# Changes to a minibinder against a bacterial Ig-like domain

The target is a bacterial Ig-like domain-containing protein from Lactobacillaceae.

Target sequence: MASQASIDTKDSTLVAGPSTTWKVADNFVSATDEAGSALKLSDITVSGTVDPTKAGRYEVTYSYTDAAGNAVTKTATITVVASQASIDTKDST

Starting minibinder: SNKKNLSPKEQLAARYAIVSQGLKKGRSTEEIEARLRRFIKANMLGYDDEEEIEAGAKATAKFYKRMVAAA

The predicted pose of the binder on its target:
């Protein structure tokens, strides 16, 4: 019986800012197909949006459809946090 | 801009429509992928060059073509 495909991801934390960037590769670790062979990010569909300039919690889903039509998905969480310096100067009392 | 704030559900539905309608209309794989590249460039963050956009479009086309064929 062929092995079920799998996708490995990682979560991350970014500081909100106009020069902060996010790429689809940032949260992808590795993936294997139903036979255990390696998949590349170029084999993976990515859904979701991360706005690295706005604080918030974002989810990005990595998906692959095997040859039998089974979808395999994995969700990564990206947390964008507000700048500490701005918050501290206003609310530090 | 607000154009890049589509929900994951909206991104999924739009790309599924591009692929399924393209297959119904007999569009080539190349034409379906071109439409997907345009969608990714206009609506999705996290792709910063044409090679990444092309890879994303190819993966998305394969994903939905297999899903459509299995249904």

All structures and binding outcomes described here come from computation, and none has been measured.

## K4E, R15H, A55G and F63E

The variant combining K4E, R15H, A55G and F63E ranks far lower than the starting design. It has no reliably predicted placement on the target, so only the old contacts offer clues.

In the binder's first helix, R15 hydrogen-bonds to target S47 and the backbone of V46, which a shorter histidine may not reach. In the third helix, A55 rests against target S42, while F63 covers target T45 and the strand from S63 to T65. Glycine tends to loosen a helix, and glutamate puts a charge where the ring lay. Binder K4 has no stable contact. The loss cannot be assigned to any one change.

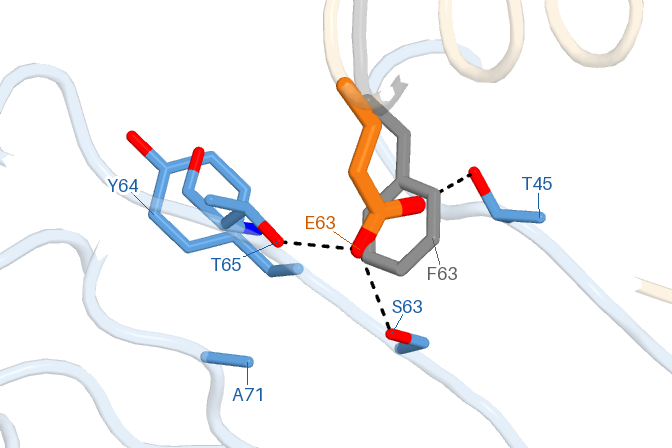
F63E beside target T45, S63, Y64 and T65, with the old side chain in gray, the new one in orange and target residues in blue. Only one of the repeated predictions is pictured each time, with dashes for its possible hydrogen bonds; only those that persist from model to model count as bonds in the text.

## Q11N, A55N and A59M

With Q11N, A55N and A59M, the design ranks far lower, and its position on the target becomes uncertain. Binder Q11, in the first helix, hydrogen-bonds to target T49 and the backbone of G48. Asparagine offers the same amide on a shorter stem. The two binder alanines lie against the target's S42 to I44 stretch, where larger side chains could hold the third helix away. Either lost reach or added bulk might be responsible.

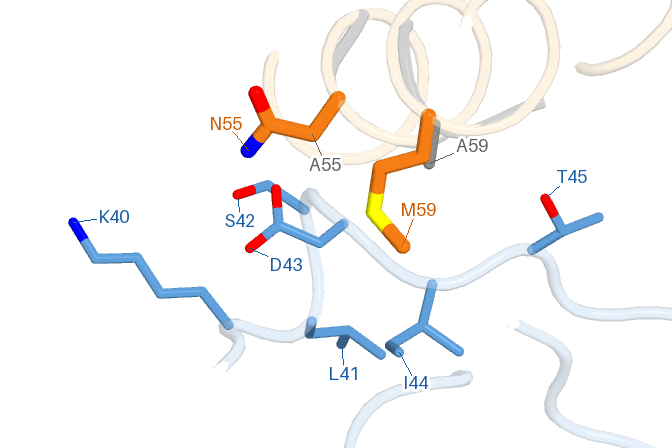
A59M and A55N near target S42 to T45, with the variant overlaid on the earlier design's pose.

## A59S

On its own, A59S ranks lower. The binder's alanine touches target D43 and I44, and its backbone hydrogen-bonds to T45. No dependable arrangement is predicted for the serine variant. Serine is only slightly larger, but it is polar and less favorable in a helix, so this close approach may suit a small nonpolar residue better.

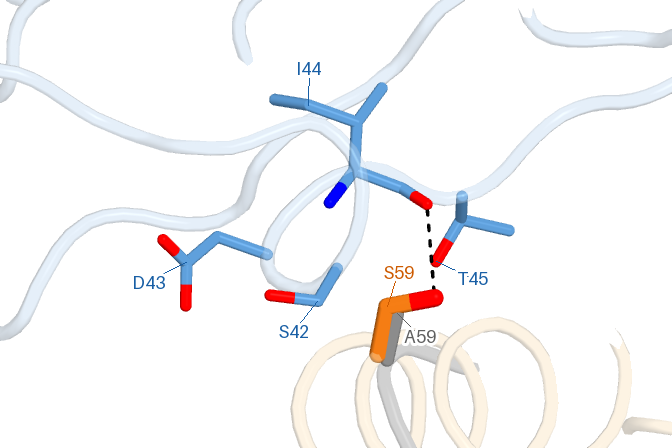
A59S next to target D43, I44 and T45.

## L45V

The single change L45V ranks far lower than the starting design. Binder L45 sits in the loop before the third helix and leans on target T49. Valine is shorter and branches nearer the backbone, which might disturb that contact or the loop's shape in this sequence. The variant's placement is too uncertain to tell.

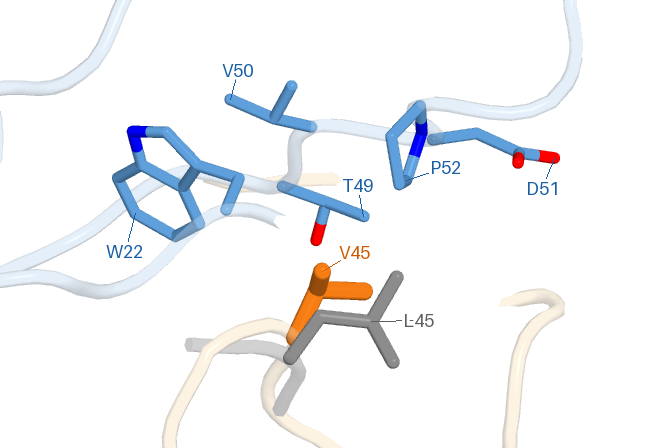
L45V near target T49, V50 and D51, with the variant superimposed on the earlier design's pose.

## K4Q

K4Q ranks far lower too, leaving no clear binding arrangement. The change removes a positive charge from the loop near the binder's N terminus. Since K4 has no lasting contact with the target, the contacts do not explain the result.

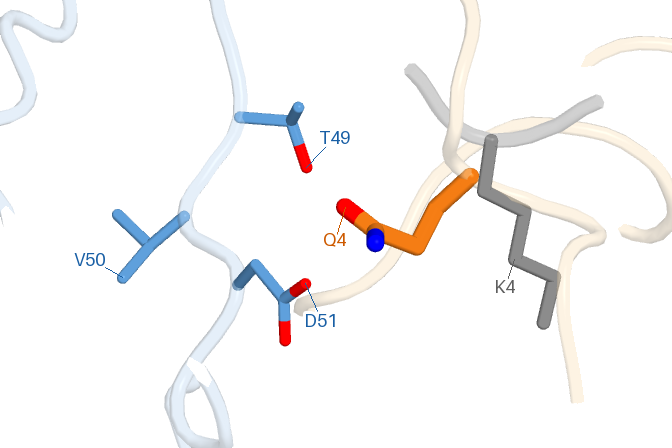
K4Q with target T49, V50 and D51.

## E52V, A55S and R66Q

Changing E52V, A55S and R66Q together gives a variant that ranks far lower and cannot be placed with confidence. All three lie in the binder's third helix. E52 only grazes target K23, and A55 meets target S42. R66 does more, lying along target T65 to A67 and hydrogen-bonding to Y64 and the backbone of T65. Glutamine lacks arginine's reach and charge, making it a plausible cause, although valine and serine may also weaken the helix.

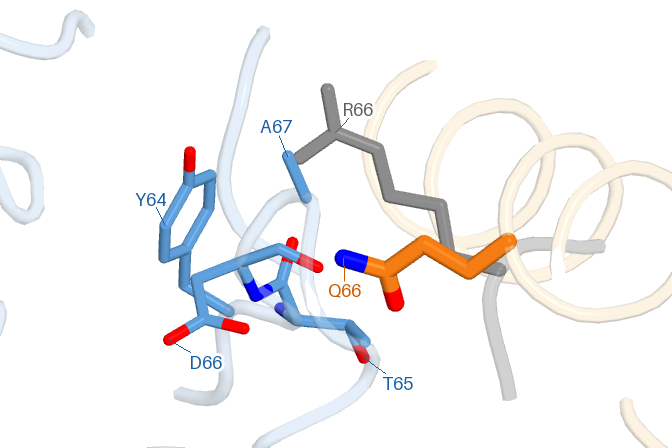
R66Q beside target Y64 to A67, with the variant overlaid on the earlier design's pose.

## K41R, Y47F and F63S

The combination of K41R, Y47F and F63S ranks far higher and becomes the best design so far. At binder position 63, the ring's broad contact gives way to a serine that hydrogen-bonds to target T65. A small hydroxyl side chain may suit this strand surface, which is itself rich in serine and threonine.

In the binder's loop, F47 keeps the tyrosine's contact with target V24. Position 41, in the second helix, stays off the target as either lysine or arginine. Elsewhere, binder P8 gains contact with target S47, while binder A59 draws away from D43 and I44, and binder T60 from T45. The third helix seems to settle differently, but no single change can be credited.

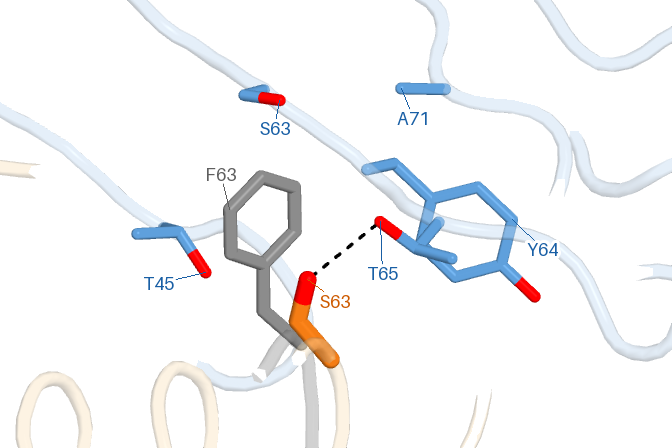
F63S beside target T45, S63, Y64 and T65.

## N5S

N5S ranks about level with the best design so far and is not kept. Neither residue makes a stable target contact from this N-terminal loop position. New contacts appear between binder E52 and the backbone of target V24, and between binder A70 and target A68, without an accompanying gain in rank.

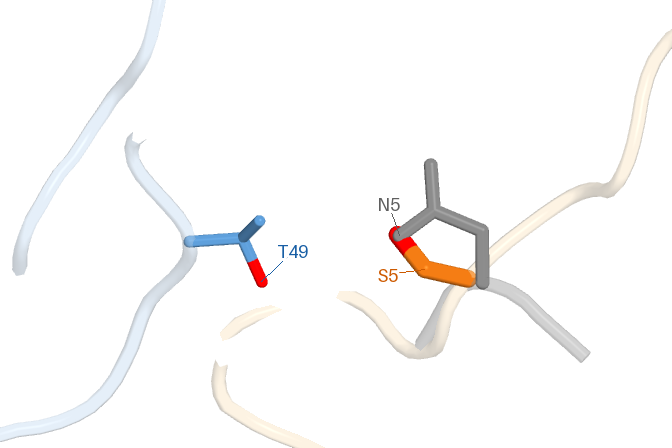
N5S with target T49.

## G56Q

G56Q ranks higher and is carried forward. The glycine, in the binder's third helix, makes no steady contact. Glutamine reaches across to lie against target T45 and V46 and hydrogen-bonds to the backbone of I44 and V46. An amide can both donate and accept hydrogen bonds, which suits exposed backbone along a strand, and replacing glycine may also steady the helix.

Binder Q11 loses its hydrogen bond to target T49. The E52 and A70 contacts seen with N5S appear again, so the glutamine's own interactions are the likelier source of the gain.

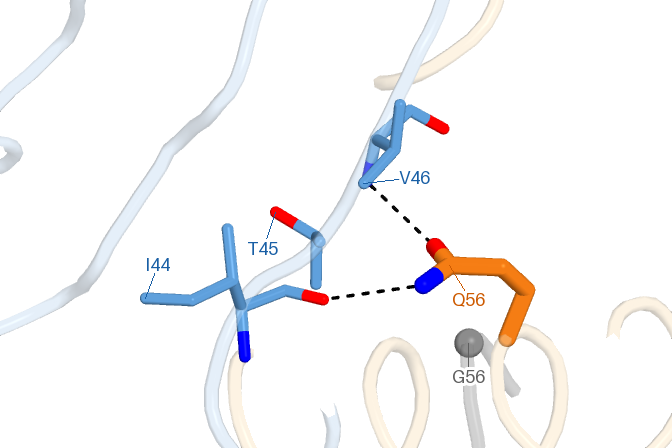
G56Q alongside target I44, T45 and V46.

## Q21E, L45V, A61V and K62R

A variant carrying Q21E, L45V, A61V and K62R ranks higher, and all four changes join the best design so far. Binder position 62, in the third helix, trades a salt bridge with target D43 for a hydrogen bond to the backbone of S42. Positions 21 and 61, in the first and third helices, have no stable target contact before or after.

By now binder L45 touches target T49 and D51 and forms a backbone-to-backbone hydrogen bond with V50, and valine preserves all of this. The change that ranked far lower in the starting design is thus tolerated here, perhaps because backbone pairing now helps hold the loop. Which change brings the gain is unresolved.

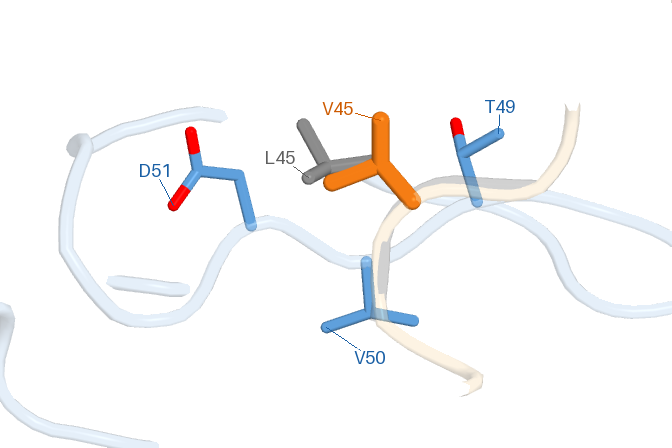
L45V against target T49, V50 and D51.

## E21R, V45L, F47Y and E52L

Together, E21R, V45L, F47Y and E52L leave the rank essentially unchanged, and they are not adopted. Binder Y47 keeps the ring's contacts with target W22, V24 and V46, adding one with T49 and a hydrogen bond to the backbone of G48. Binder L45 still touches target T49 and D51 but loses the backbone pairing with V50.

Binder L52 stays against target V24 but gives up glutamate's backbone hydrogen bond there and its contact with K23. The salt bridge to target K23 passes from binder D49 to D48, and position 21 remains out of contact. Gains and losses may roughly cancel.

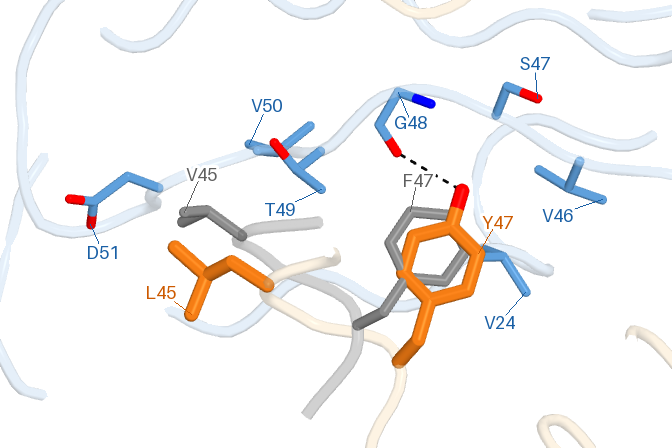
F47Y and V45L near target V24 and the stretch from V46 to D51.

## L12N, M44S, V45Y and Q56W

The set L12N, M44S, V45Y and Q56W ranks far lower than the best design so far, with no trustworthy placement. Binder L12, in the first helix, rests on target T45, and M44, in the loop, brushes target V46 to T49. Both become smaller and polar. Tyrosine adds bulk where the binder's loop pairs with target V50, and tryptophan cannot reproduce the amide bonding of binder Q56 to the target backbone. Any of these could contribute.

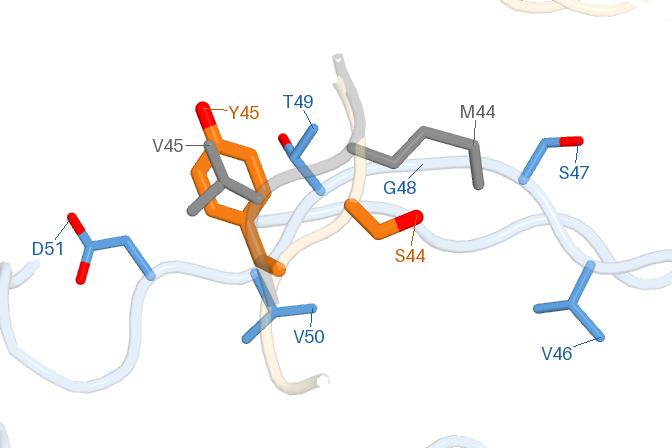
V45Y and M44S near target V46 to D51, with the variant superimposed on the earlier design's pose.

## V45F, G46S, S63G and R66F

With V45F, G46S, S63G and R66F, the variant ranks far lower. Binder F45 meets target W22 and V24 instead of T49 and D51. Positions 45 and 46 both lose their backbone pairing with target V50, and binder F47 leaves V46. A bulky ring and the loss of a flexible glycine may reshape the loop.

In the third helix, G63 has no hydroxyl to offer target T65. F66 lies along target T65 to A67 but loses arginine's salt bridge to E34 and hydrogen bonds to Y64 and T65. Binder R62 shifts from target S42 to take over those hydrogen bonds, and binder Q11 regains T49, evidently without making up the loss.

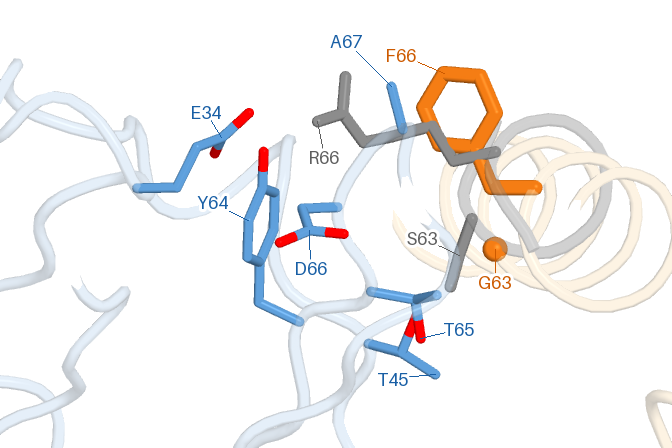
R66F and S63G with target E34, T45 and Y64 to A67.

## M67V

M67V ranks about the same and is set aside. Near the end of the binder's third helix, methionine only skims target T65, whereas valine sits against it. Binder S63, however, loses its hydrogen bond to that threonine. One interaction appears to replace the other with no net benefit.

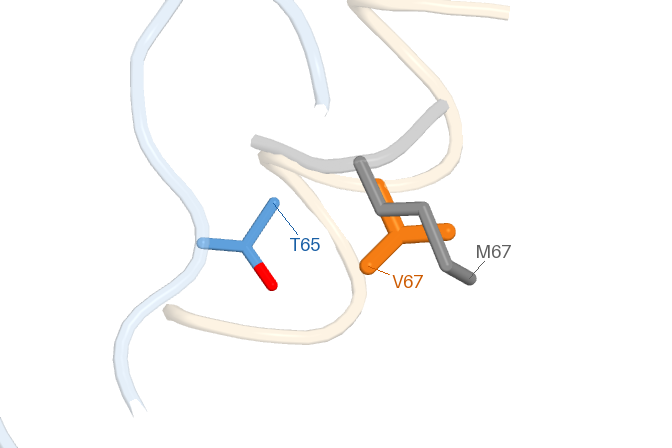
M67V beside target T65.

## E52L

Made alone, E52L ranks far lower. Binder E52 lies against target K23 and V24 and hydrogen-bonds to the backbone of V24. Leucine touches target V24 and L41 but cannot make that bond, and binder V45 loses contact with target T49. A carboxylate beside a lysine and a backbone amide probably helps anchor this part of the third helix. The earlier variant containing E52L held its rank, so its other changes, possibly F47Y, may have compensated.

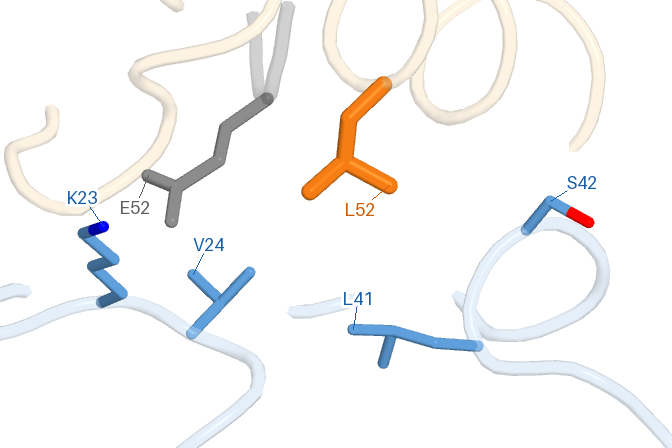
E52L among target K23, V24, L41 and S42.

## F47A, Q56N and A70V

The variant with F47A, Q56N and A70V ranks far lower. Without the ring, binder position 47 loses target V24 and V46 and has only faint contact with W22. Binder N56 still bonds to the backbone of target V46 but no longer reaches I44 or T45. At the binder's C-terminal end, V70 adds target G69 to its contact with A68.

Binder P8 and N43 gain backbone hydrogen bonds, while R15 loses its bond to target S47 and R62 its bond to S42. The missing ring and shortened amide are likely causes, though their shares cannot be separated.

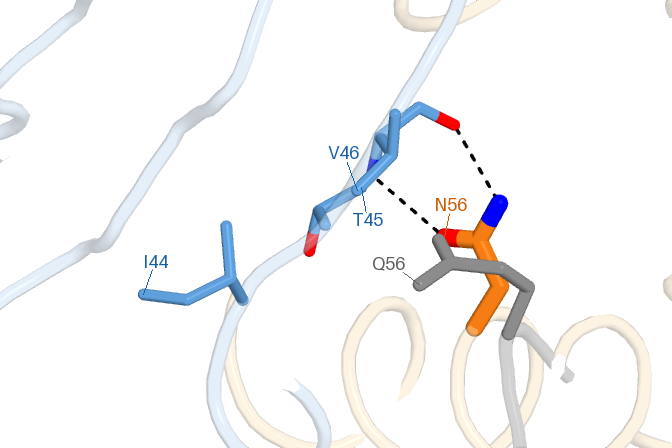
Q56N alongside target I44, T45 and V46.

## The best design and what the target favors

The best design overall carries Q21E, K41R, L45V, Y47F, G56Q, A61V, K62R and F63S. It ranks far higher than the starting design, and its interface is predicted with confidence.

Final sequence: SNKKNLSPKEQLAARYAIVSEGLKKGRSTEEIEARLRRFIRANMVGFDDEEEIEAQAKATVRSYKRMVAAA

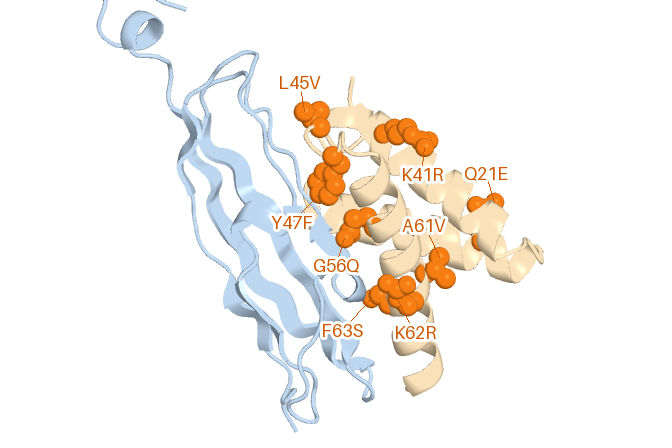
The final complex, with the target in pale blue, the binder in pale orange and side chains that differ from the start as orange spheres.

The predictions favor a binder that hydrogen-bonds to the target's exposed backbone from I44 to V50. Glutamine at binder position 56 has the clearest support, having improved the rank on its own. Binder Q11 and R15 supply further long polar side chains, with P8 and L12 making nonpolar contacts beside them. The binder's loop pairs with target V50 through V45 and G46, and an aromatic ring at position 47 covers target W22, V24 and V46.

Toward the edges, the predictions favor binder E52 at target K23 and V24, with D49 providing a nearby salt bridge. Binder R62 reaches target S42, a small hydroxyl at position 63 meets T65, and R66 links E34, Y64 and T65. Apart from E52, support for these choices comes mainly from modelled contacts and combined changes.

The predictions argue against aromatic bulk at binder positions 45 and 56, shorter side chains at 11, 15 and 56, removal of the ring at 47, and loss of charge at 52 or 66, mostly on the evidence of combined changes. A59S and K4Q each lower the starting design's rank alone. The contrasting results for L45V and E52L suggest that a change is best judged again whenever the surrounding sequence changes.